# A helical minibinder for a terminase endonuclease subunit

An asparagine sat in the middle of the binding site on the terminase endonuclease subunit, a polar side chain among the leucines of a target helix. A 94-residue minibinder lay against it with two helices of its own.

Target sequence, possibly a single domain of the protein: MMTSPARAHRLRAEAELTAREGGPRQALSGYNHMLLYLSEDMARLKGTQSTEKKAALKRDMLPKYEPWVAGILAGDGSRQDDVVMNVMIWRIDAGDYHGALTIGHHALKHGWVLPTRYNRTTATAIAEEFADAAMRAYTAKQTFSAALLTQALELVDPHDMPDQSRARLHKALGYALRDNDQAIAALNHLNRALQLDNRCGVKKDIEQLNRQLRQAAEA

Starting binder: DDDDDLELAIEEFLERLIQAYLAYLEDDDDDDDDDGTDDDDDEEEFQKLLEEVKKAYEKYLEDEDDGDDKESLKKLMKALRKLKRAFLKEKKKR

Structure prediction before any mutation:
């Protein structure tokens, strides 16, 4: 059920005030309300087997969290917020990549962590989730935004992560740049992916791009 | 003051129980499907208890705004204790 406009406005204002001032009772009450929503949604997702249905459910579930997330971000709240972190992941799953990056910036600024069950740092998860989304698009013969992948890379690149995770993001960006006819930039990222993970499967693509560039120079 | 301290304690207790339930949802997927009907019955019981807590909490918040929350507070605390007992019973099984 969607929150009424008046209730949504009050919840956003509560979240923003809490983020700026840290009032423990108000912050915890609003947060607990969001955690109750989250517990219901997680139980429903657990009871759903289809990945396609899960994605659709997440799209339907996300709006009720928006006033809280918006308020926390507007107030620049530094207190770890597991609701906002779950919303970040669900935004990626639902295809709201810009909305996920907005949370990602905030989370990395404040050193926020994902729930322990993910067993990954926030930067690693962002890198892998964006790379996976791009690779799924490529498998489906679709393109993925090079601008979004560049933003994700710029966001996470200063942070430590496994070389394989970093390589996957560079690979995905390399392919997006190739699709945009930016062969030199694509090569730079594919070579970086290969340097980080020599088994990431880009060698033939690098050879093909080099051949294309040599042919263009000879013409 | 004393009312503010009590309200904070209630919210902290509620948060701990909700976080325990969220952790339960993640663990249950991977480990104990071999218990069969016992796990399904436990999940339904936790969902009922969570719904009772949600309804009592929403009523408590409404009544707190009105300044007459004694009965809804009692109901909320009863629901929270039921949920806590269910988690303690489940922890013993694991």
């Amino acid at each position: 059920m969607m929150t009424s406009p008046a209730r949504a406005h009050r919840l956003r204002a509560e979240a923003e005030l809490t983020a700026r001032e840290g009032g423990p009772r108000q912050a915890l009450s609003g947060y607990n309300h969001m955690l109750l929503y989250l517990s219901e949604d997680m139980a429903r997702l657990k009871g759903t087997q289809s990945t396609e249905k899960k994605a659709a459910l997440k799209r339907d579930m996300l709006p009720k969290y928006e006033p809280w997330v918006a308020g926390i971000l507007a107030g620049d709240g530094s207190r770890q917020d597991d609701v906002v972190m779950n919303v970040m992941i669900w935004r990626i799953d639902a295809g709201d990549y810009h909305g996920a990056l907005t949370i990602g910036h905030h989370a990395l600024k404040h050193g926020w962590v994902l729930p322990t069950r993910y067993n990954r740092t926030t930067a690693t998860a962002i890198a892998e989730e964006f790379a996976d989304a791009a690779m799924r698009a490529y498998t489906a013969k679709q393109t993925f935004s090079a601008a979004l992948l560049t933003q994700a890379l710029e966001l996470v690149d200063p942070h430590d992560m496994p070389d394989q995770s970093r390589a996957r993001l560079h690979k995905a960006l390399g392919y997006a740049l190739r699709d945009n006819d930016q062969a030199i930039a694509a090569l730079n990222h594919l070579n970086r992916a290969l340097q980080l993970d020599n088994r990431c499967g880009v060698k033939k693509d690098i050879e093909q791009l080099n051949r294309q560039l040599r042919q263009a120079a000879e013409a | 003051d004393d009312d503010d301290d009590l309200e904070l304690a209630i919210e902290e207790f509620l948060e701990r129980l909700i976080q325990a339930y969220l952790a339960y949802l993640e663990d249950d997927d991977d480990d104990d499907d071999d218990d069969g009907t016992d796990d399904d019955d436990d999940e339904e019981e936790f969902q009922k208890l969570l719904e009772e807590v949600k309804k009592a909490y929403e009523k408590y918040l409404e009544d707190e705004d009105d300044g007459d929350d004694k009965e809804s507070l009692k109901k909320l605390m009863k629901a929270l204790r039921k949920l806590k007992r269910a988690f303690l019973k489940e922890k013993k099984k694991r």

Every structure and every effect on binding described here was computed, not measured. A script chose the swaps, always in the binder, and each design was compared with the baseline, the best design up to that point.

## Either side of the target's Asn32

Design 1 changed Glu58 to Lys on the binder's second helix, where the glutamate hydrogen-bonded to the target's His33. The predicted loss was large. No reliable bound arrangement emerged, so new contacts could not be read. Lysine cannot accept a hydrogen bond as glutamate does, which may have mattered.

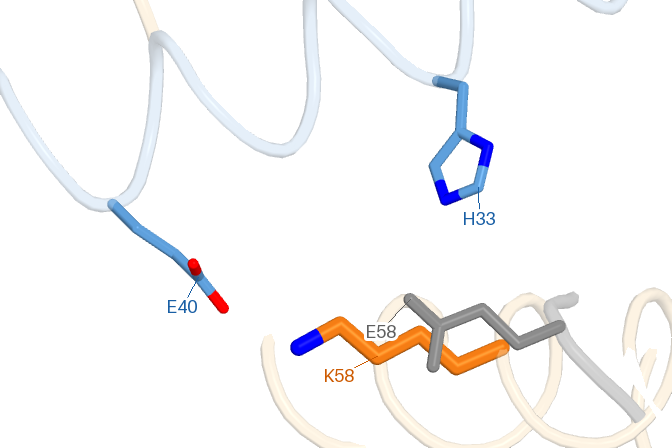
Glu58 to Lys, laid onto the earlier pose near target His33 and Glu40, with the old side chain gray, the new one orange and target residues blue. Here and below, any dashes link polar atoms that lie close in one sampled model; only those that persist from model to model count as bonds in the text.

Design 2 changed Gln19 to Tyr on the first helix, where the glutamine only grazed the target's Tyr31, Leu35 and Asp82. The modelled interaction got stronger, and this became the baseline. Tyrosine hydrogen-bonded to Tyr31 and Asp82 and rested against Leu35 and Asp82. Its ring probably covered the leucine while carrying the hydroxyl within reach of both polar partners.

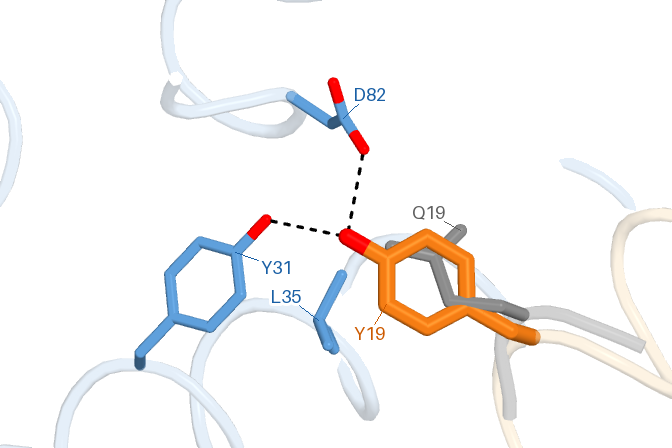
Gln19 to Tyr, with target Tyr31, Leu35 and Asp82.

Design 3 combined Leu8 to Ile with Tyr19 to His. The leucine brushed the target's Arg25 and Leu28, and the tyrosine held the contacts just described. The pair ranked far worse. Ile8 had no lasting contact, while His19 still lay against Leu35 and Asp82 but formed neither hydrogen bond. The shorter ring may have fallen out of reach, though Ile8 could share the blame.

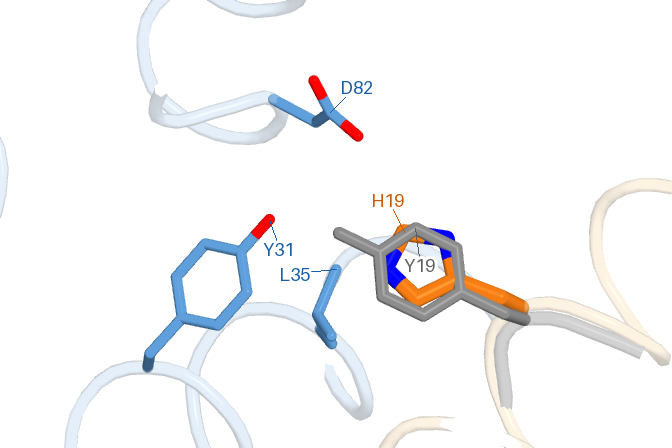
Tyr19 to His, with target Tyr31, Leu35 and Asp82.

## The charged ends of the site

Design 4 changed Glu64 to Asp, at a second-helix position with no persistent target contact. The prediction hardly moved, and the baseline stayed. Aspartate found no partner either, as might be expected of a shorter side chain with the same charge.

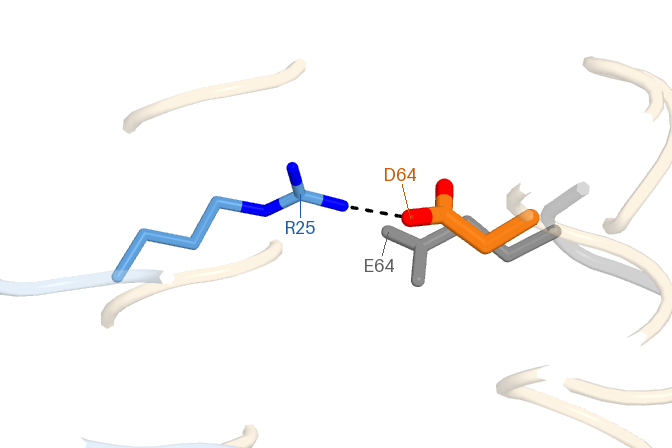
Glu64 to Asp, with target Arg25.

Design 5 changed Glu26 to Met, replacing a first-helix residue that leaned on the target's Arg117 and formed a salt bridge with it. The predicted effect was neutral, and the swap was not kept. Methionine touched both Arg117 and the target's Met42, so added nonpolar contact may have offset the lost charge pair.

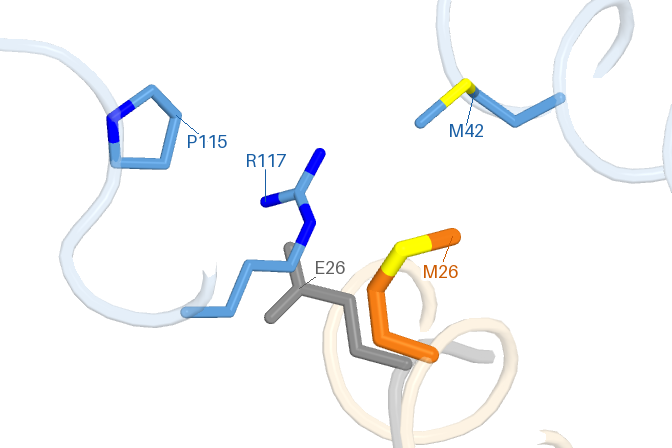
Glu26 to Met, with target Met42, Pro115 and Arg117.

Design 6 paired Asp28 to Leu with Glu51 to Arg. The aspartate formed a salt bridge with the target's Lys46, and the glutamate sat near the like charge of the target's Glu40. There was a predicted gain, and both swaps entered the baseline. The new leucine made no consistent contact, but the binder's Asp29 took over the bridge to Lys46. Arg51 only skimmed Glu40. Relief of charge repulsion was a plausible cause, although neither swap was tried alone.

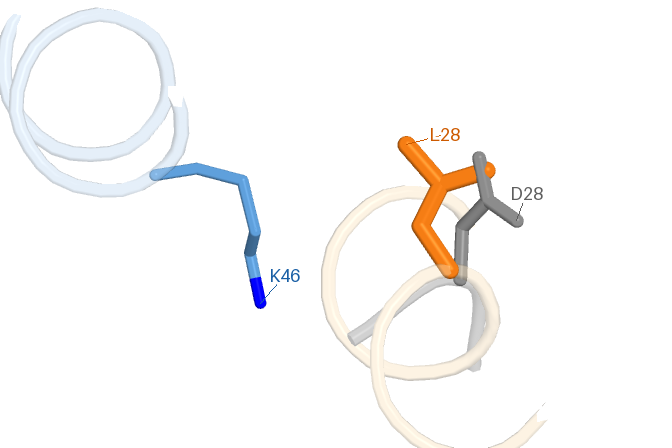
Binder Asp28 to Leu, with target Lys46.

## Along the target's central helix

Design 7 made two first-helix swaps, Leu14 to Gln and Leu22 to Glu. Leu14 lay against the target's Asn32, and Leu22 against its Ser39 and Met42. The combination was computed to be highly unfavorable, and the model could not place the binder with confidence. Polar groups probably cost too much to bury along this strip, but the two effects could not be separated.

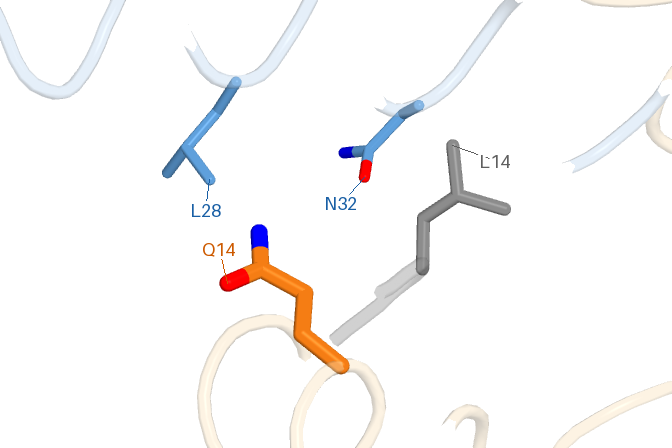
Leu14 to Gln, laid onto the earlier pose, with target Leu28 and Asn32.

Design 8 changed Glu58 to Asn. In this baseline the glutamate both hydrogen-bonded to the target's His33 and nestled against it. The design ranked worse. Asparagine kept the hydrogen bond but lost the close packing. Taken with the lysine result, this suggested that glutamate's combination of length and negative charge suited the spot.

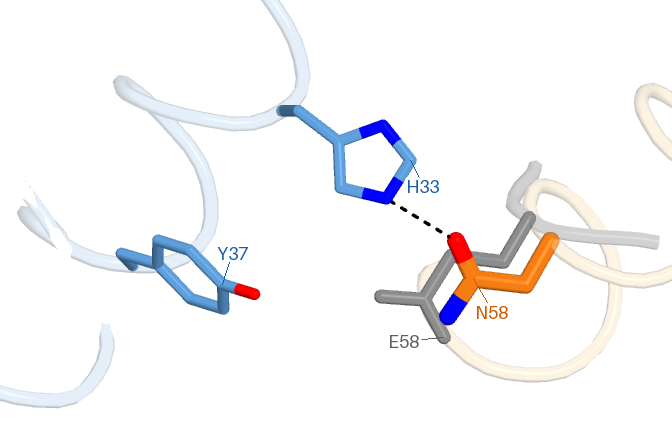
Glu58 to Asn, with target His33 and Tyr37.

Design 9 joined Tyr57 to His with Glu64 to Asp. The tyrosine hydrogen-bonded to the backbone of the target's Ser29 and covered Ser29, Asn32, His33 and Leu36. Glu64 by now formed a salt bridge with the target's Arg25. The predicted effect was positive, and both swaps were carried forward.

His57 kept contact with Asn32, His33 and Leu36, while Asp64 lost the bridge and the binder's Glu58 let go of His33. On the first helix, Glu11 gained a hydrogen bond to the target's Ser29, Leu14 reached its Leu36, and Glu15 reached its Leu28. The smaller ring may have let the binder settle differently. Asp64 alone had been neutral, which pointed toward His57, but that comparison used an earlier baseline.

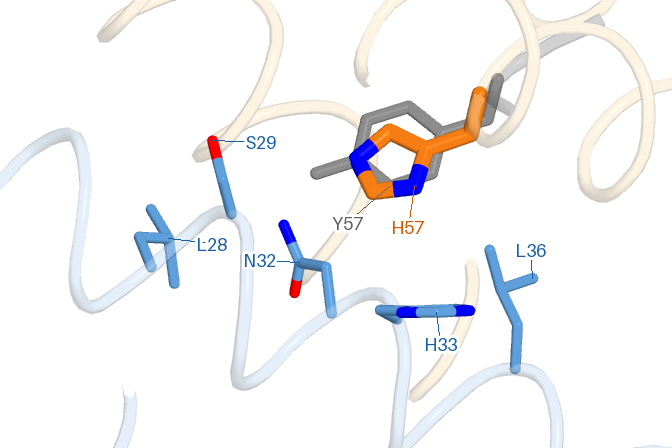
Tyr57 to His, with target Leu28, Ser29, Asn32, His33 and Leu36.

Design 10 changed Glu11 to Thr. The glutamate lay over the target's Leu28 and Ser29 and hydrogen-bonded to Ser29 and Asn32, with a further backbone hydrogen bond to Asn32. The modelled interaction became much weaker. Threonine instead touched the target's Ala27 and Leu28 and bonded to the latter's backbone, and neighboring contacts shifted. It was probably too short to maintain the polar network.

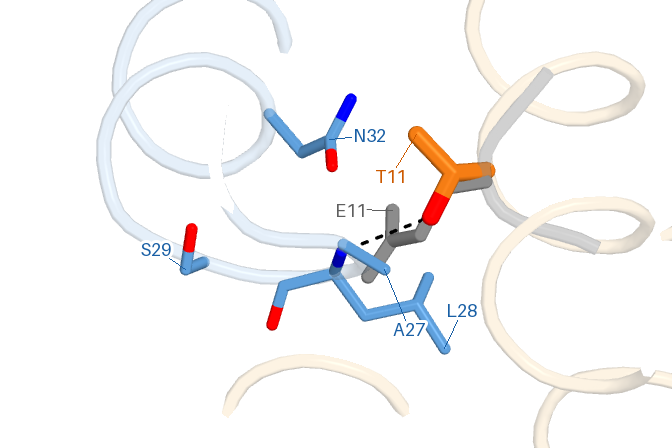
Glu11 to Thr, with target Ala27, Leu28, Ser29 and Asn32.

## The two flanks

Design 11 combined Lys54 to Asn with Glu62 to Gln on the second helix. The lysine stretched across the target's Leu36, Tyr37 and Glu40, while Glu62 scarcely met its Arg7. A large predicted loss followed. Asn54 touched Leu36 and hydrogen-bonded to Glu40 but no longer reached Tyr37, and the binder's Glu11 lost its bond to Ser29. Gln62 remained peripheral, so losing lysine's length and charge seemed the likelier cause.

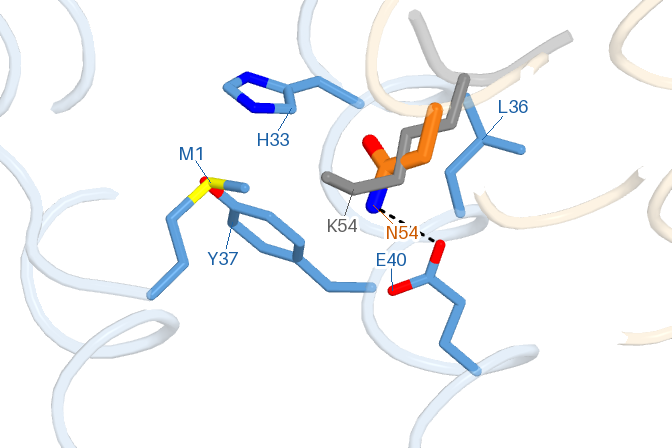
Lys54 to Asn, with target Met1, His33, Leu36, Tyr37 and Glu40.

Design 12 paired Tyr19 to Arg with Gln47 to Glu. The tyrosine bonded to the target's Tyr31 and Asp82 and covered its Leu35, and the glutamine rested on its Ala43. The predicted effect was negative. Arg19 bonded to Tyr31 and formed a salt bridge with Asp82 but left Leu35, while Glu47 stayed on Ala43. Alongside the histidine variant, this hinted that position 19 needed both packing and hydrogen bonds, though each came with a second swap.

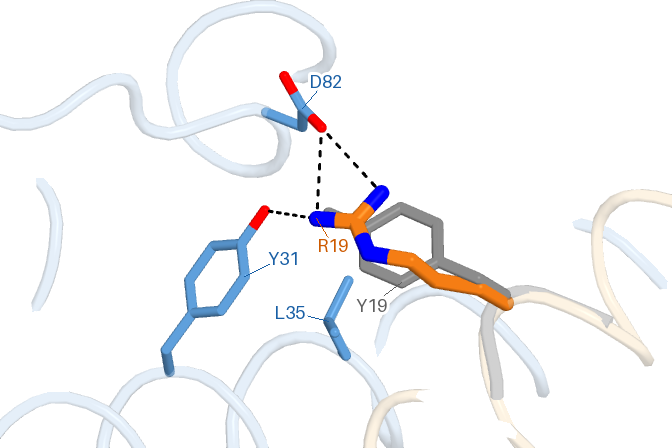
Tyr19 to Arg, with target Tyr31, Leu35 and Asp82.

## The face of the binder's first helix

Design 13 changed Leu14 to Tyr and Glu15 to Phe. The leucine sat against the target's Asn32 and Leu36, and the glutamate against its Leu28. This design ranked far below the baseline and gave no dependable pose. Two adjacent aromatic rings may have crowded the interface, though there were no trustworthy contacts to confirm it.

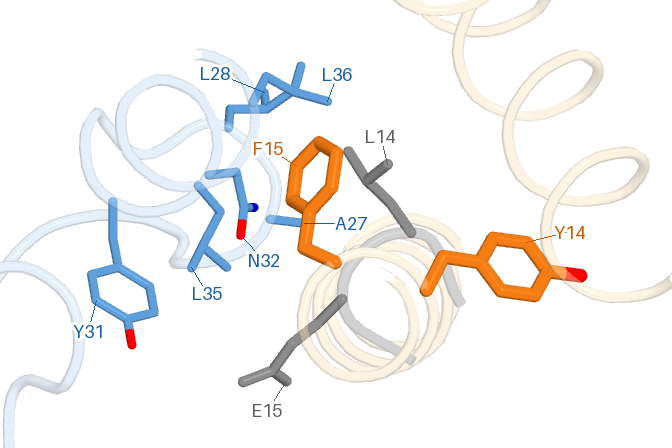
Leu14 to Tyr and Glu15 to Phe, with target Ala27, Leu28, Tyr31, Asn32, Leu35 and Leu36.

Design 14 combined Glu15 to Ile with Leu25 to Glu. Glu15 touched the target's Leu28, and the binder's Leu25 covered the target's Met42 and Ala43. The predicted loss was severe, with the binder's placement left uncertain. A charge on that nonpolar patch could have been responsible. So could the removal of Glu15, which this design shared with the previous one.

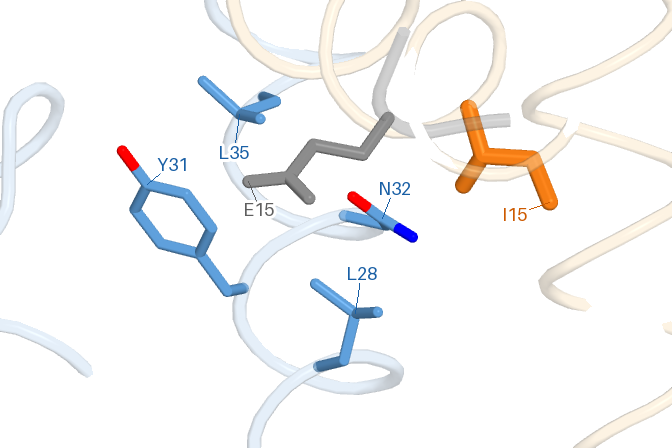
Glu15 to Ile, laid onto the earlier pose, with target Leu28, Tyr31, Asn32 and Leu35.

Design 15 made the swaps Asp4 to Glu and Ile18 to Val. The aspartate formed a salt bridge with the target's Arg25, and the isoleucine lay on its Leu35 and Leu36. The design ranked about level with the baseline, which was retained. Both new residues kept their predecessors' contacts, probably because each preserved the original chemistry.

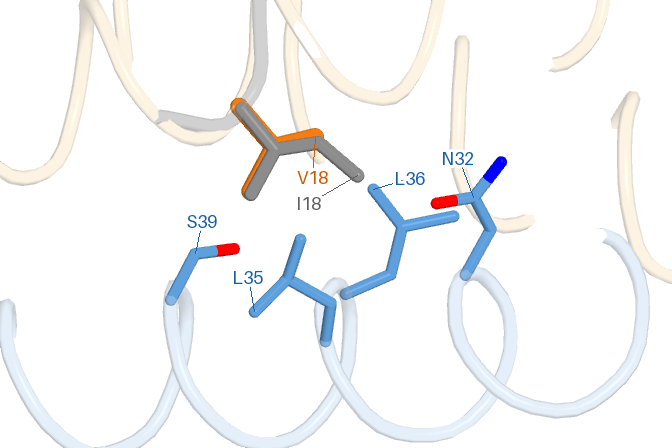
Ile18 to Val, with target Asn32, Leu35, Leu36 and Ser39.

## Around the target's Arg25 and Glu40

Design 16 paired Asp4 to Glu with Leu8 to Gln. Both old residues met the target's Arg25, the aspartate through a salt bridge and the leucine through packing. The modelled interaction was essentially unchanged, and neither swap was adopted. Gln8 still leaned on Arg25, but Glu4 made no stable contact, suggesting that this edge bridge contributed little.

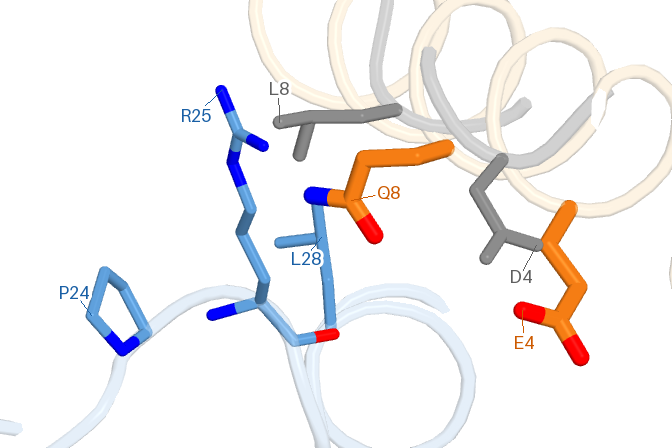
Leu8 to Gln and Asp4 to Glu, with target Pro24, Arg25 and Leu28.

Design 17 changed Lys54 to Glu and Glu58 to Asp. The lysine spanned the target's Leu36, Tyr37 and Glu40, and Glu58 now only brushed its Arg7, His33 and Tyr37. The pair was computed to be strongly unfavorable. Asp58 gained a salt bridge with Arg7, but Glu54 packed only against Leu36 and brought a negative charge close to Glu40. Repulsion and lost coverage were likely causes, although shortening residue 58 may also have hurt.

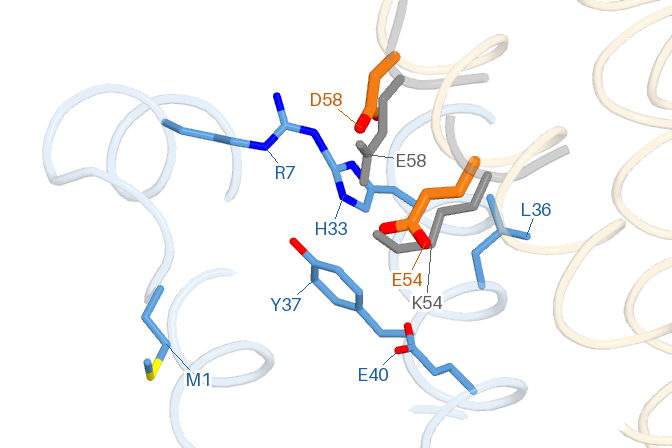
Lys54 to Glu and Glu58 to Asp, with target Met1, Arg7, His33, Leu36, Tyr37 and Glu40.

## What the target asks of a binder

Design 9 was the best overall, ranking far better than the start with a confidently predicted interface. It carried Gln19 to Tyr, Asp28 to Leu, Glu51 to Arg, Tyr57 to His and Glu64 to Asp.

Final binder: DDDDDLELAIEEFLERLIYAYLAYLEDLDDDDDDDGTDDDDDEEEFQKLLREVKKAHEKYLEDDDDGDDKESLKKLMKALRKLKRAFLKEKKKR

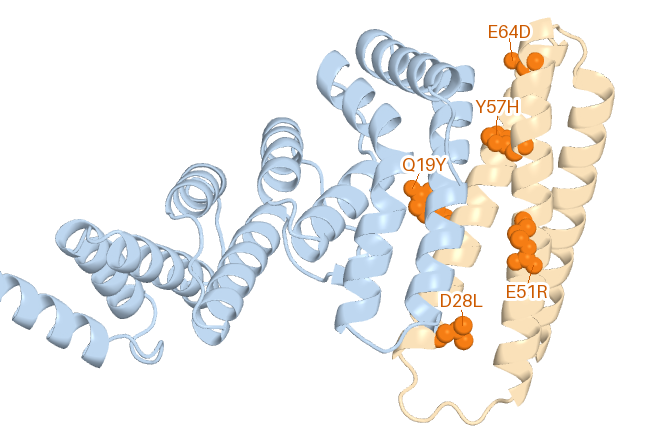
The whole final complex, with the target pale blue, the binder pale orange and side chains that differ from the start as orange spheres.

The predictions favored an aliphatic strip at binder positions 14, 18, 22 and 25, running along the target from Asn32 to Ala43, with valine tolerated at 18. Beside it they favored glutamate at 11 to hydrogen-bond with the target's Ser29 and Asn32, and tyrosine at 19 to cover its Leu35 while bonding to Tyr31 and Asp82. On the second helix they favored a long, positive side chain at 54, histidine at 57 and glutamate at 58. Binder positions 4, 26 and 64 appeared more forgiving.

The predictions argued against adding acids near the target's Glu40, shortening binder residues 11 or 54, and putting polar or bulky groups into the aliphatic strip. They also favored leaving the binder's Glu15 in place. Except at position 11, these cautions came from paired swaps, so the share of each position remained uncertain.